A binder at this site has to cover a hydrophobic patch framed by polar, glycine-rich loops and by a helix bearing positive charges. Nonpolar side chains need burying, while the nearby backbone and charged groups need partners or access to water. The target is a bacterial dinitrogenase iron-molybdenum cofactor biosynthesis domain-containing protein.

Target sequence: MKICLPTEGKNGLSEVVHNHFGSAKYFTIYDTSLKLIEIIKNDNEHHEHGSCNPVGSISKYNIDAIMTNGMGRRAVQKLNDDGIKVYLLDGNTVNEAIKNFETNKLTELTSENACGGHGCH

The starting design is a helical minibinder of 65 residues: PPYFSEKEYKRMLKELKKEIKKEFKKNGVKLSDKEALKMAKEYIYMPMWGFTPEIIAEDAWDEAQ

A model of the two together, with the target as the first chain:
Amino acid sequence: MKICLPTEGKNGLSEVVHNHFGSAKYFTIYDTSLKLIEIIKNDNEHHEHGSCNPVGSISKYNIDAIMTNGMGRRAVQKLNDDGIKVYLLDGNTVNEAIKNFETNKLTELTSENACGGHGCH
Amino acid sequence: PPYFSEKEYKRMLKELKKEIKKEFKKNGVKLSDKEALKMAKEYIYMPMWGFTPEIIAEDAWDEAQ
Repeated sequence: MKICLPTEGKNGLSEVVHNHFGSAKYFTIYDTSLKLIEIIKNDNEHHEHGSCNPVGSISKYNIDAIMTNGMGRRAVQKLNDDGIKVYLLDGNTVNEAIKNFETNKLTELTSENACGGHGCH
Repeated sequence: PPYFSEKEYKRMLKELKKEIKKEFKKNGVKLSDKEALKMAKEYIYMPMWGFTPEIIAEDAWDEAQ
């Protein structure tokens, strides 16, 4: 199972999770079966370099789930339609979030319980 | 490979800026062009997940709350 977390940088399991999925500069992908990490840099350097962002479509990474502190209803629905589950992030580092996922059965976001433009405090 | 050509990048920024302003205005908040453009640049990579500008704008509003 491949789980994608928004992160502040590229330091792997010890890296700090980023609070906002949509504005993250890095994604850290953890493969629970192989216990391997893959990192995507989403830095907006292409406007300075013209052609240096190689990320392309996320589909080639075969991501099964993401973690986030919150996400809008239509965004959650879009991911679910593509076969990607969304979980509430719990933890300050990648390692903590993975442990909490594996032991605590994190809350799954669906289009029914996601923040749909009405104040998620 | 960039995820956008320069032309597509400028077009997407314009579209994201428009949709972000529209979404915030719908929720009673009027963003300046400069504020909306800053947000559009922060979210410019979300289309790689298959999100439309409208969905990205909704997500930007939700994250700002």

All structures and outcomes here are computed rather than measured, with changes in binding reflecting how a structure prediction model rates each variant's interface. Each variant is built on the baseline, the best design up to that point.

The first substitution, Y3L, is in the binder's opening loop, where Tyr3 only grazes the target's Asn53 and Gly56. By the model, binding is about as likely as before, so the baseline stands. Leucine rests against target Gly56, and binder Tyr45 picks up target Pro54, but these additions apparently count for little.

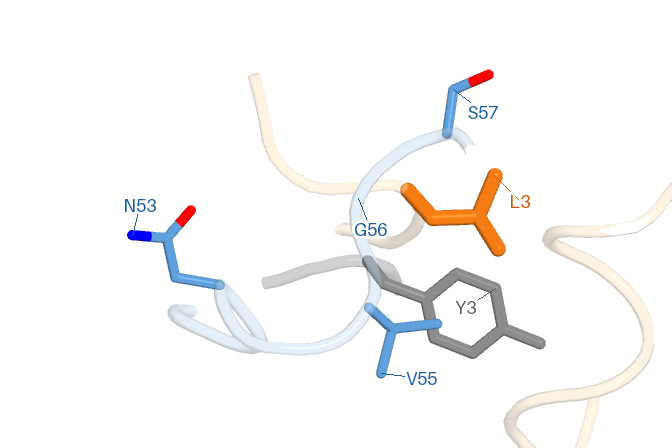
Y3L beside target Asn53, Val55, Gly56 and Ser57, with the old side chain gray, the new one orange and target residues blue. Throughout, dashed lines are the polar contacts of just the one model drawn; the description keeps to bonds found in a majority of the models.

E6K reverses a charge in the binder's first helix, where Glu6 brushes the target's Gly50. The predicted chance of binding hardly moves, and the substitution is not kept. Lysine finds no lasting partner, which suggests a position too peripheral for its charge to matter here.

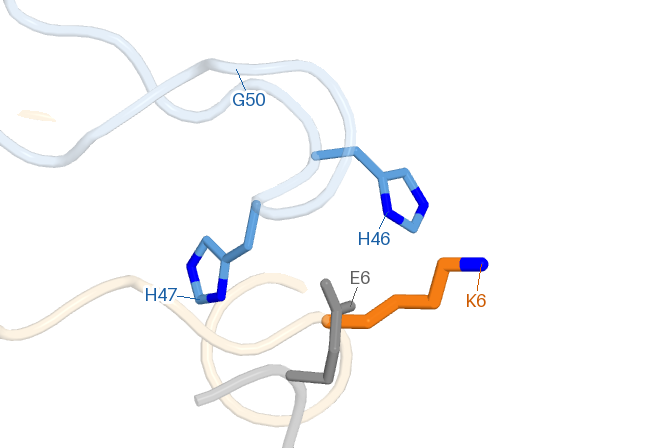
E6K near target His46, His47 and Gly50.

E58R/D59W alters neighbors in the third helix. Binder Glu58 forms a salt bridge with target Arg74, while binder Asp59 lies at the fringe of target Gly22 and Gly72. The model finds this variant far less likely to bind, and it is dropped. No reliable pose emerges. An arginine facing an arginine could repel, and tryptophan could crowd the site, but the two effects cannot be separated.

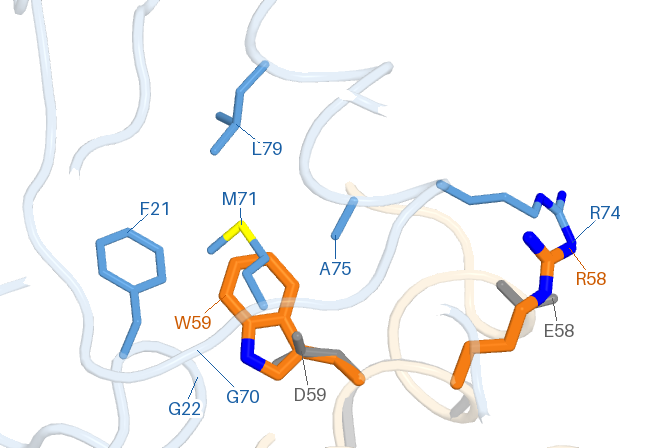
E58R/D59W laid onto the baseline's pose, near target Gly22, Met71, Arg74 and Ala75.

W61H replaces a third-helix tryptophan that has no consistent contact with the target. Binding becomes far less likely, by the model, and the baseline is retained. The variant cannot be placed with confidence, and the contacts do not explain why. The large ring may support the binder's own fold.

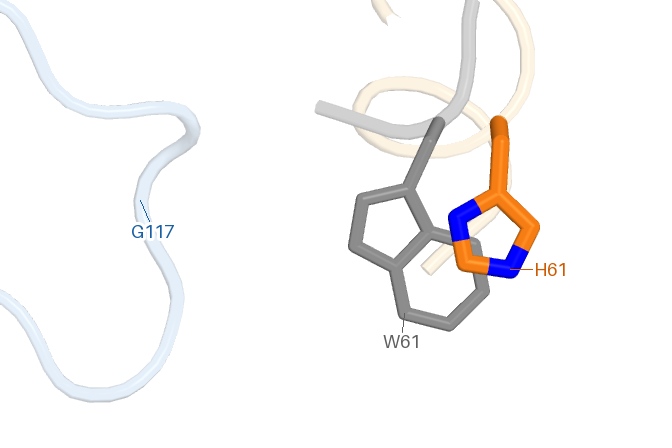
W61H with target Gly117.

Y43F removes a hydroxyl from the second helix, where binder Tyr43 lies against target Gly22 and Ser23. The model sees essentially no difference in the likelihood of binding, so tyrosine stays. Phenylalanine covers the same residues, and binder Tyr45 adds a contact with target Val55. The hydroxyl appears dispensable.

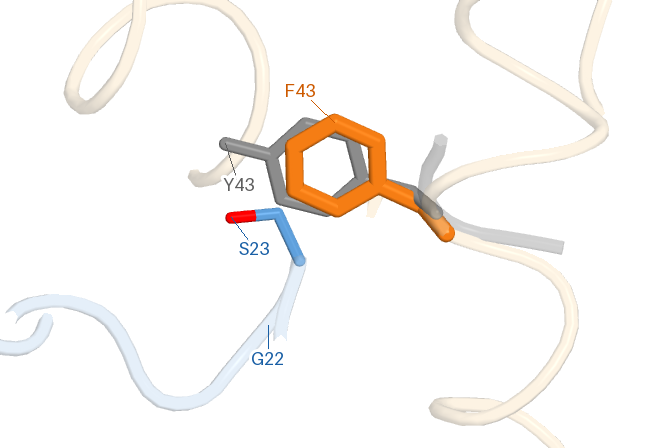
Y43F against target Gly22 and Ser23.

Y45E changes a more engaged residue of that helix. Binder Tyr45 packs against the target's Asn42, Asp43, Asn44 and Asn53, and hydrogen-bonds to the backbone of Asp43 and Asn44. This variant is far less likely to bind, by the model, and is set aside. It has no dependable pose. Glutamate probably supplies too little nonpolar surface while bringing negative charge toward an already acidic loop.

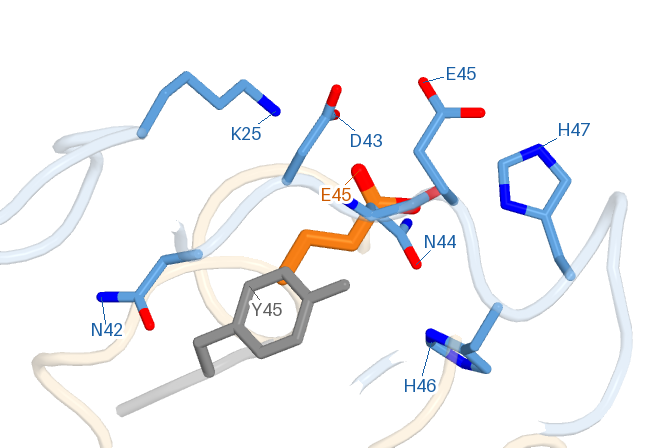
Y45E laid onto the baseline's pose, beside the target loop from Asn42 to His47.

F51L/I55W redistributes bulk along the target's helix. Phe51, in a binder loop, touches target Ala75, Lys78 and Leu79, and Ile55, in the binder's third helix, touches target Arg74 and Ala75. The modelled likelihood of binding falls sharply, and neither substitution is kept. With no trustworthy pose, the cause is uncertain: leucine may underfill one space, tryptophan may overfill the other, or both.

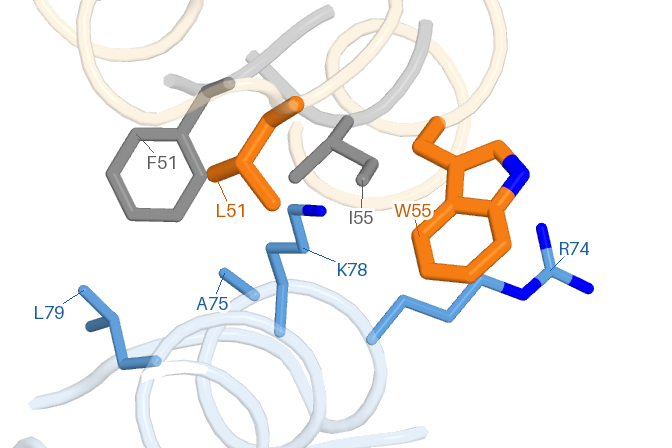
F51L/I55W beside target Arg74, Ala75, Lys78 and Leu79.

W49M acts at the end of the second helix. Binder Trp49 sits in a pocket formed by the target's Cys4, Phe21, Phe27, Ile58, Ile63, Ile66, Leu79 and Ile84. By the model, the variant is much less likely to bind, so tryptophan remains. The complex no longer settles into a convincing arrangement. Methionine is also hydrophobic, so the pocket probably needs the breadth and rigidity of the indole ring.

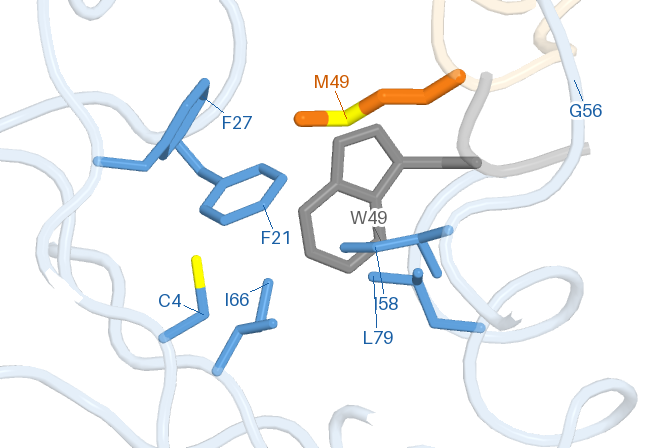
W49M among target Cys4, Phe21, Phe27, Ile58, Ile66 and Leu79.

D59N swaps a carboxylate for an amide where binder Asp59 skims target Gly22 and Gly72. The model rates this variant far more likely to bind, and it becomes the baseline. Asn59 hydrogen-bonds to the backbone of target Gly72 and packs against target Ala75. The pose also shifts: binder Glu42 pairs backbone to backbone with target Ser23, and binder Ile44 and Tyr45 do so with target Gly22. Meanwhile binder Tyr43 leaves target Gly22 and Ser23, and binder Ile55 leaves target Arg74. A neutral amide can donate a hydrogen bond and is cheaper to bury than a charge, which may let the binder settle into this new position.

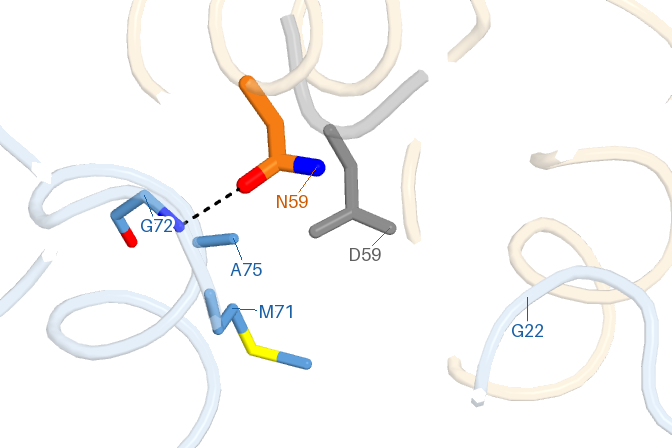
D59N near target Gly22, Met71, Gly72 and Ala75.

E6K/E63I replaces two binder glutamates. In the current pose, Glu6 rests on target His47, and Glu63, in the third helix, on target Met71. Binding is more likely, by the model, and both substitutions carry forward. Lys6 has no stable contact, whereas the new isoleucine meets target Met71 and Cys115. Binder Ile55 packs on target Arg74 and Ala75, and binder Asp62 gains target Cys115 but loses a salt bridge to Arg74. Isoleucine plausibly suits its sulfur-containing, nonpolar neighbors. E6K was neutral alone, but that was before the pose shifted, so the credit remains uncertain.

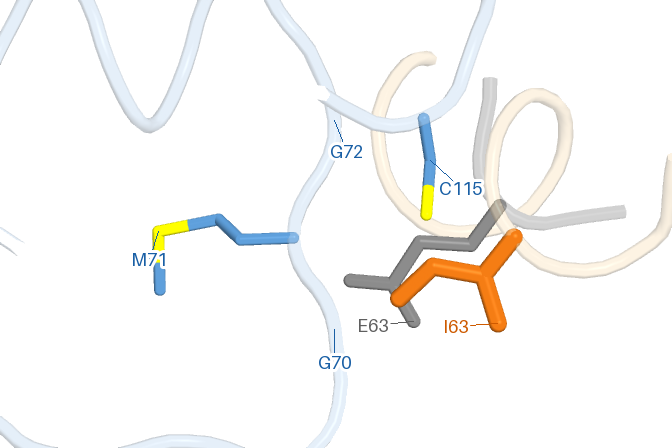
E63I beside target Gly70, Met71, Gly72 and Cys115.

Y45L/I55Q comes next. Binder Tyr45 now lies across target Gly22, Ser23, Ala24 and Asn42, hydrogen-bonding to the backbone of Gly22 and Asn42, while binder Ile55 covers target Arg74 and Ala75. The model judges the pair more likely to bind, making it the new baseline. Leu45 gives up the hydrogen bond to target Asn42, keeps the other contacts and reaches target Phe27. Gln55 merely brushes target Lys78. Elsewhere on the binder, Glu23 gains a salt bridge to target Arg74, Glu42 packs on target His20, and the Trp49 backbone hydrogen-bonds to target Lys78, though Asp62 slips off target Cys115 and Gly116. Leucine may fit the hydrophobic rim better, and glutamine may suit the charged surroundings, but neither is tested alone.

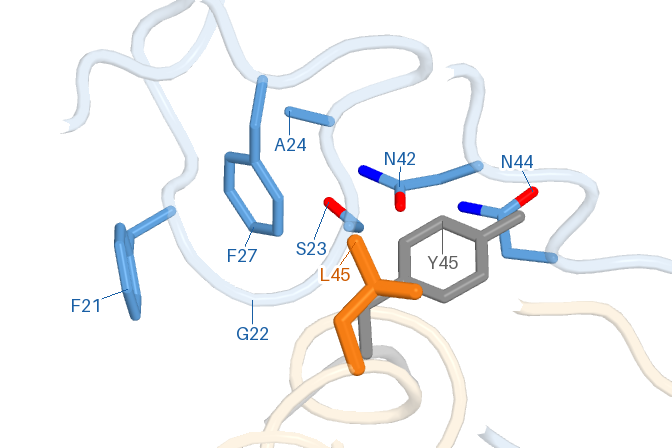
Y45L among target Gly22, Ser23, Ala24, Phe27 and Asn42.

In Y3F/N59E, the outgoing binder Tyr3 is in loose reach of target Asp43, His47, Asn53 and Val55, while binder Asn59 holds the target's Gly72 backbone and Ala75. This variant is less likely to bind, by the model, and is discarded. Phe3 packs on target Gly56 and, like binder Phe4, makes a backbone hydrogen bond to target Asn44. Glu59 keeps the old contacts and adds target Met71. However, hydrogen bonds from binder Glu42 to target His20 and from binder Trp49 to target Lys78 disappear. Restoring an acid at position 59 is a plausible cause, given the earlier result with aspartate, though Y3F may contribute.

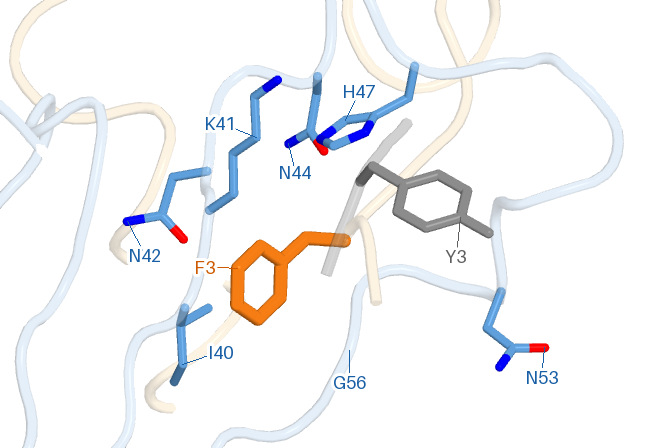
Y3F near target Asn42, Asn44, His47, Asn53 and Gly56.

E23K/M48I changes the first helix's Glu23, which pairs with target Arg74, and the second helix's Met48, which packs on target Phe27, Val55 and Ile58. The predicted likelihood of binding drops steeply, leaving the baseline in place. Binder Lys23 puts positive charge close to target Arg74. Binder Ile48 touches target Phe27 and Gly56 and preserves methionine's backbone hydrogen bond with target Ile58. Turning attraction into repulsion is the likelier problem, although the packing changes too.

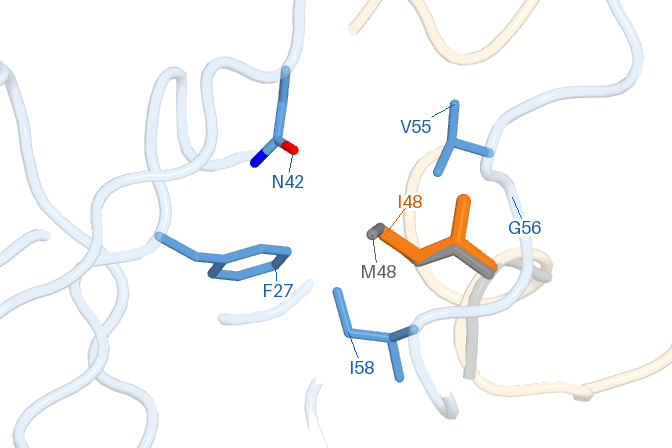
M48I near target Phe27, Val55, Gly56 and Ile58.

Y3W/M48I combines the same replacement of binder Met48 with a larger ring at the loosely held binder Tyr3. By the model, binding becomes more likely, and both substitutions join the baseline. Trp3 spreads over target Ile40, Asn42, Gly56, Ser57 and Ile58, hydrogen-bonds to Asn42, and pairs its backbone with target Asp43 and Gly56. Binder Ile48 packs on target Gly56 and Ile58, keeping its backbone bond. Tryptophan seems to fasten the loop in a way the smaller residues do not, though the pair shares the credit. Since Ile48 is tolerated here, E23K looks more responsible for the preceding loss.

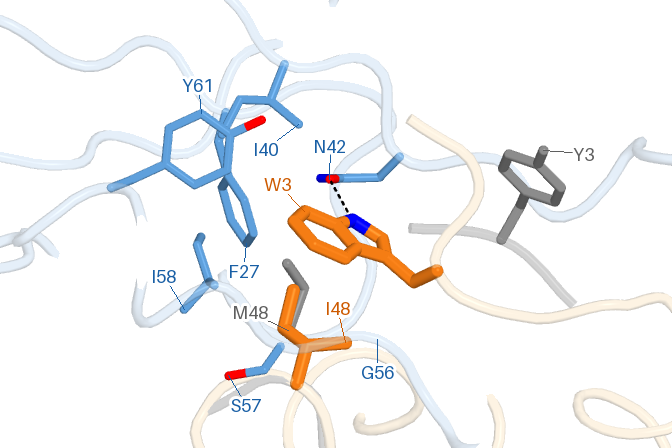
Y3W/M48I among target Phe27, Ile40, Asn42, Gly56, Ser57 and Ile58.

E42Y/Q55I alters second-helix Glu42, which packs and hydrogen-bonds with target His20 and pairs with the target's Ser23 backbone, along with binder Gln55, at the edge of target Lys78. The model considers the result less likely to bind, so it is not adopted. Binder Tyr42 retains glutamate's contacts, and Ile55 only grazes target Ala75 and Lys78. Hydrogen bonds from binder Trp49 to target Lys78 and from binder Asp62 to the target's Arg74 backbone are lost. A looser hold on that helix may explain the decline, but either substitution could cause it.

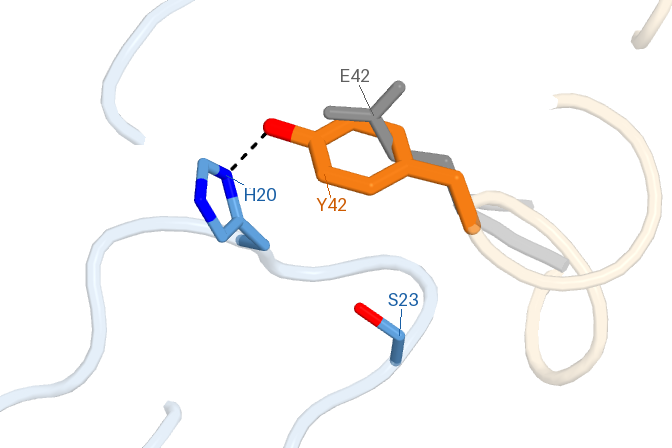
E42Y beside target His20 and Ser23.

E42N/Q55S shortens the same binder residues, Glu42 at target His20 and Ser23, and Gln55 near target Lys78. Binding is far less likely, by the model, and the baseline holds. Binder Asn42 loses target His20 and the backbone pairing, keeping only faint contact with target Gly22 and Ser23. Binder Ser55 has no persistent partner, and the bond from binder Trp49 to target Lys78 again vanishes. One or both side chains are probably too short.

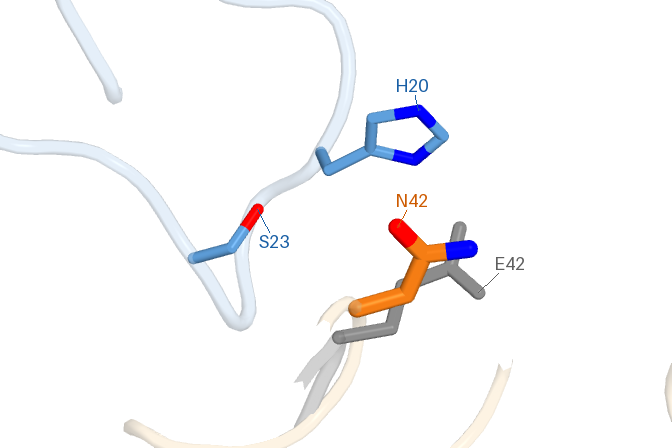
E42N beside target His20 and Ser23.

The best design overall carries Y3W/E6K/Y45L/M48I/I55Q/D59N/E63I. Its interface is confidently predicted, and by the model it is far more likely to bind than the starting design.

Final sequence: PPWFSKKEYKRMLKELKKEIKKEFKKNGVKLSDKEALKMAKEYILMPIWGFTPEQIAENAWDIAQ

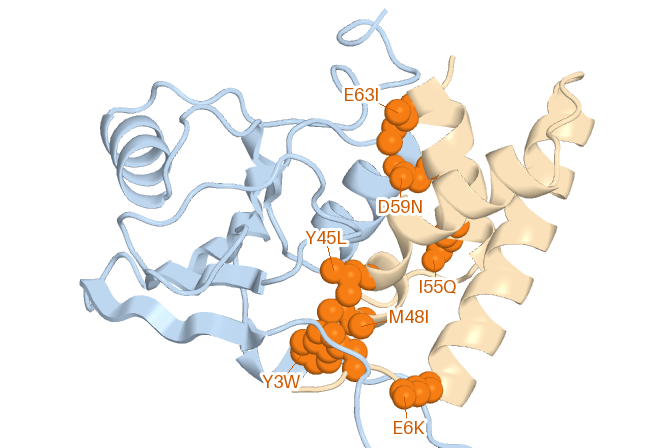
The whole final complex, with the target pale blue, the binder pale orange and side chains that differ from the start as orange spheres.

For this target, the predictions favor a binder anchored by Trp49 in the hydrophobic pocket, with nonpolar Leu45, Ile48 and Phe51 around it. They favor a neutral amide at binder position 59, facing target Gly72, and backbone pairing with target Gly22 and Ser23. On evidence from paired substitutions, they also favor tryptophan at binder position 3, isoleucine at 63, glutamate at 42 and glutamine at 55. Acidic side chains at binder positions 23, 58 and 62 complement target Arg74, while position 6 and the Tyr43 hydroxyl appear to matter little.

The predictions argue against positive charge facing target Arg74, acids at binder positions 45 or 59, a smaller residue in place of binder Trp49, and shortening binder positions 42 and 55 together. They also favor keeping binder Trp61, which shows that a residue can matter without any steady contact with the target.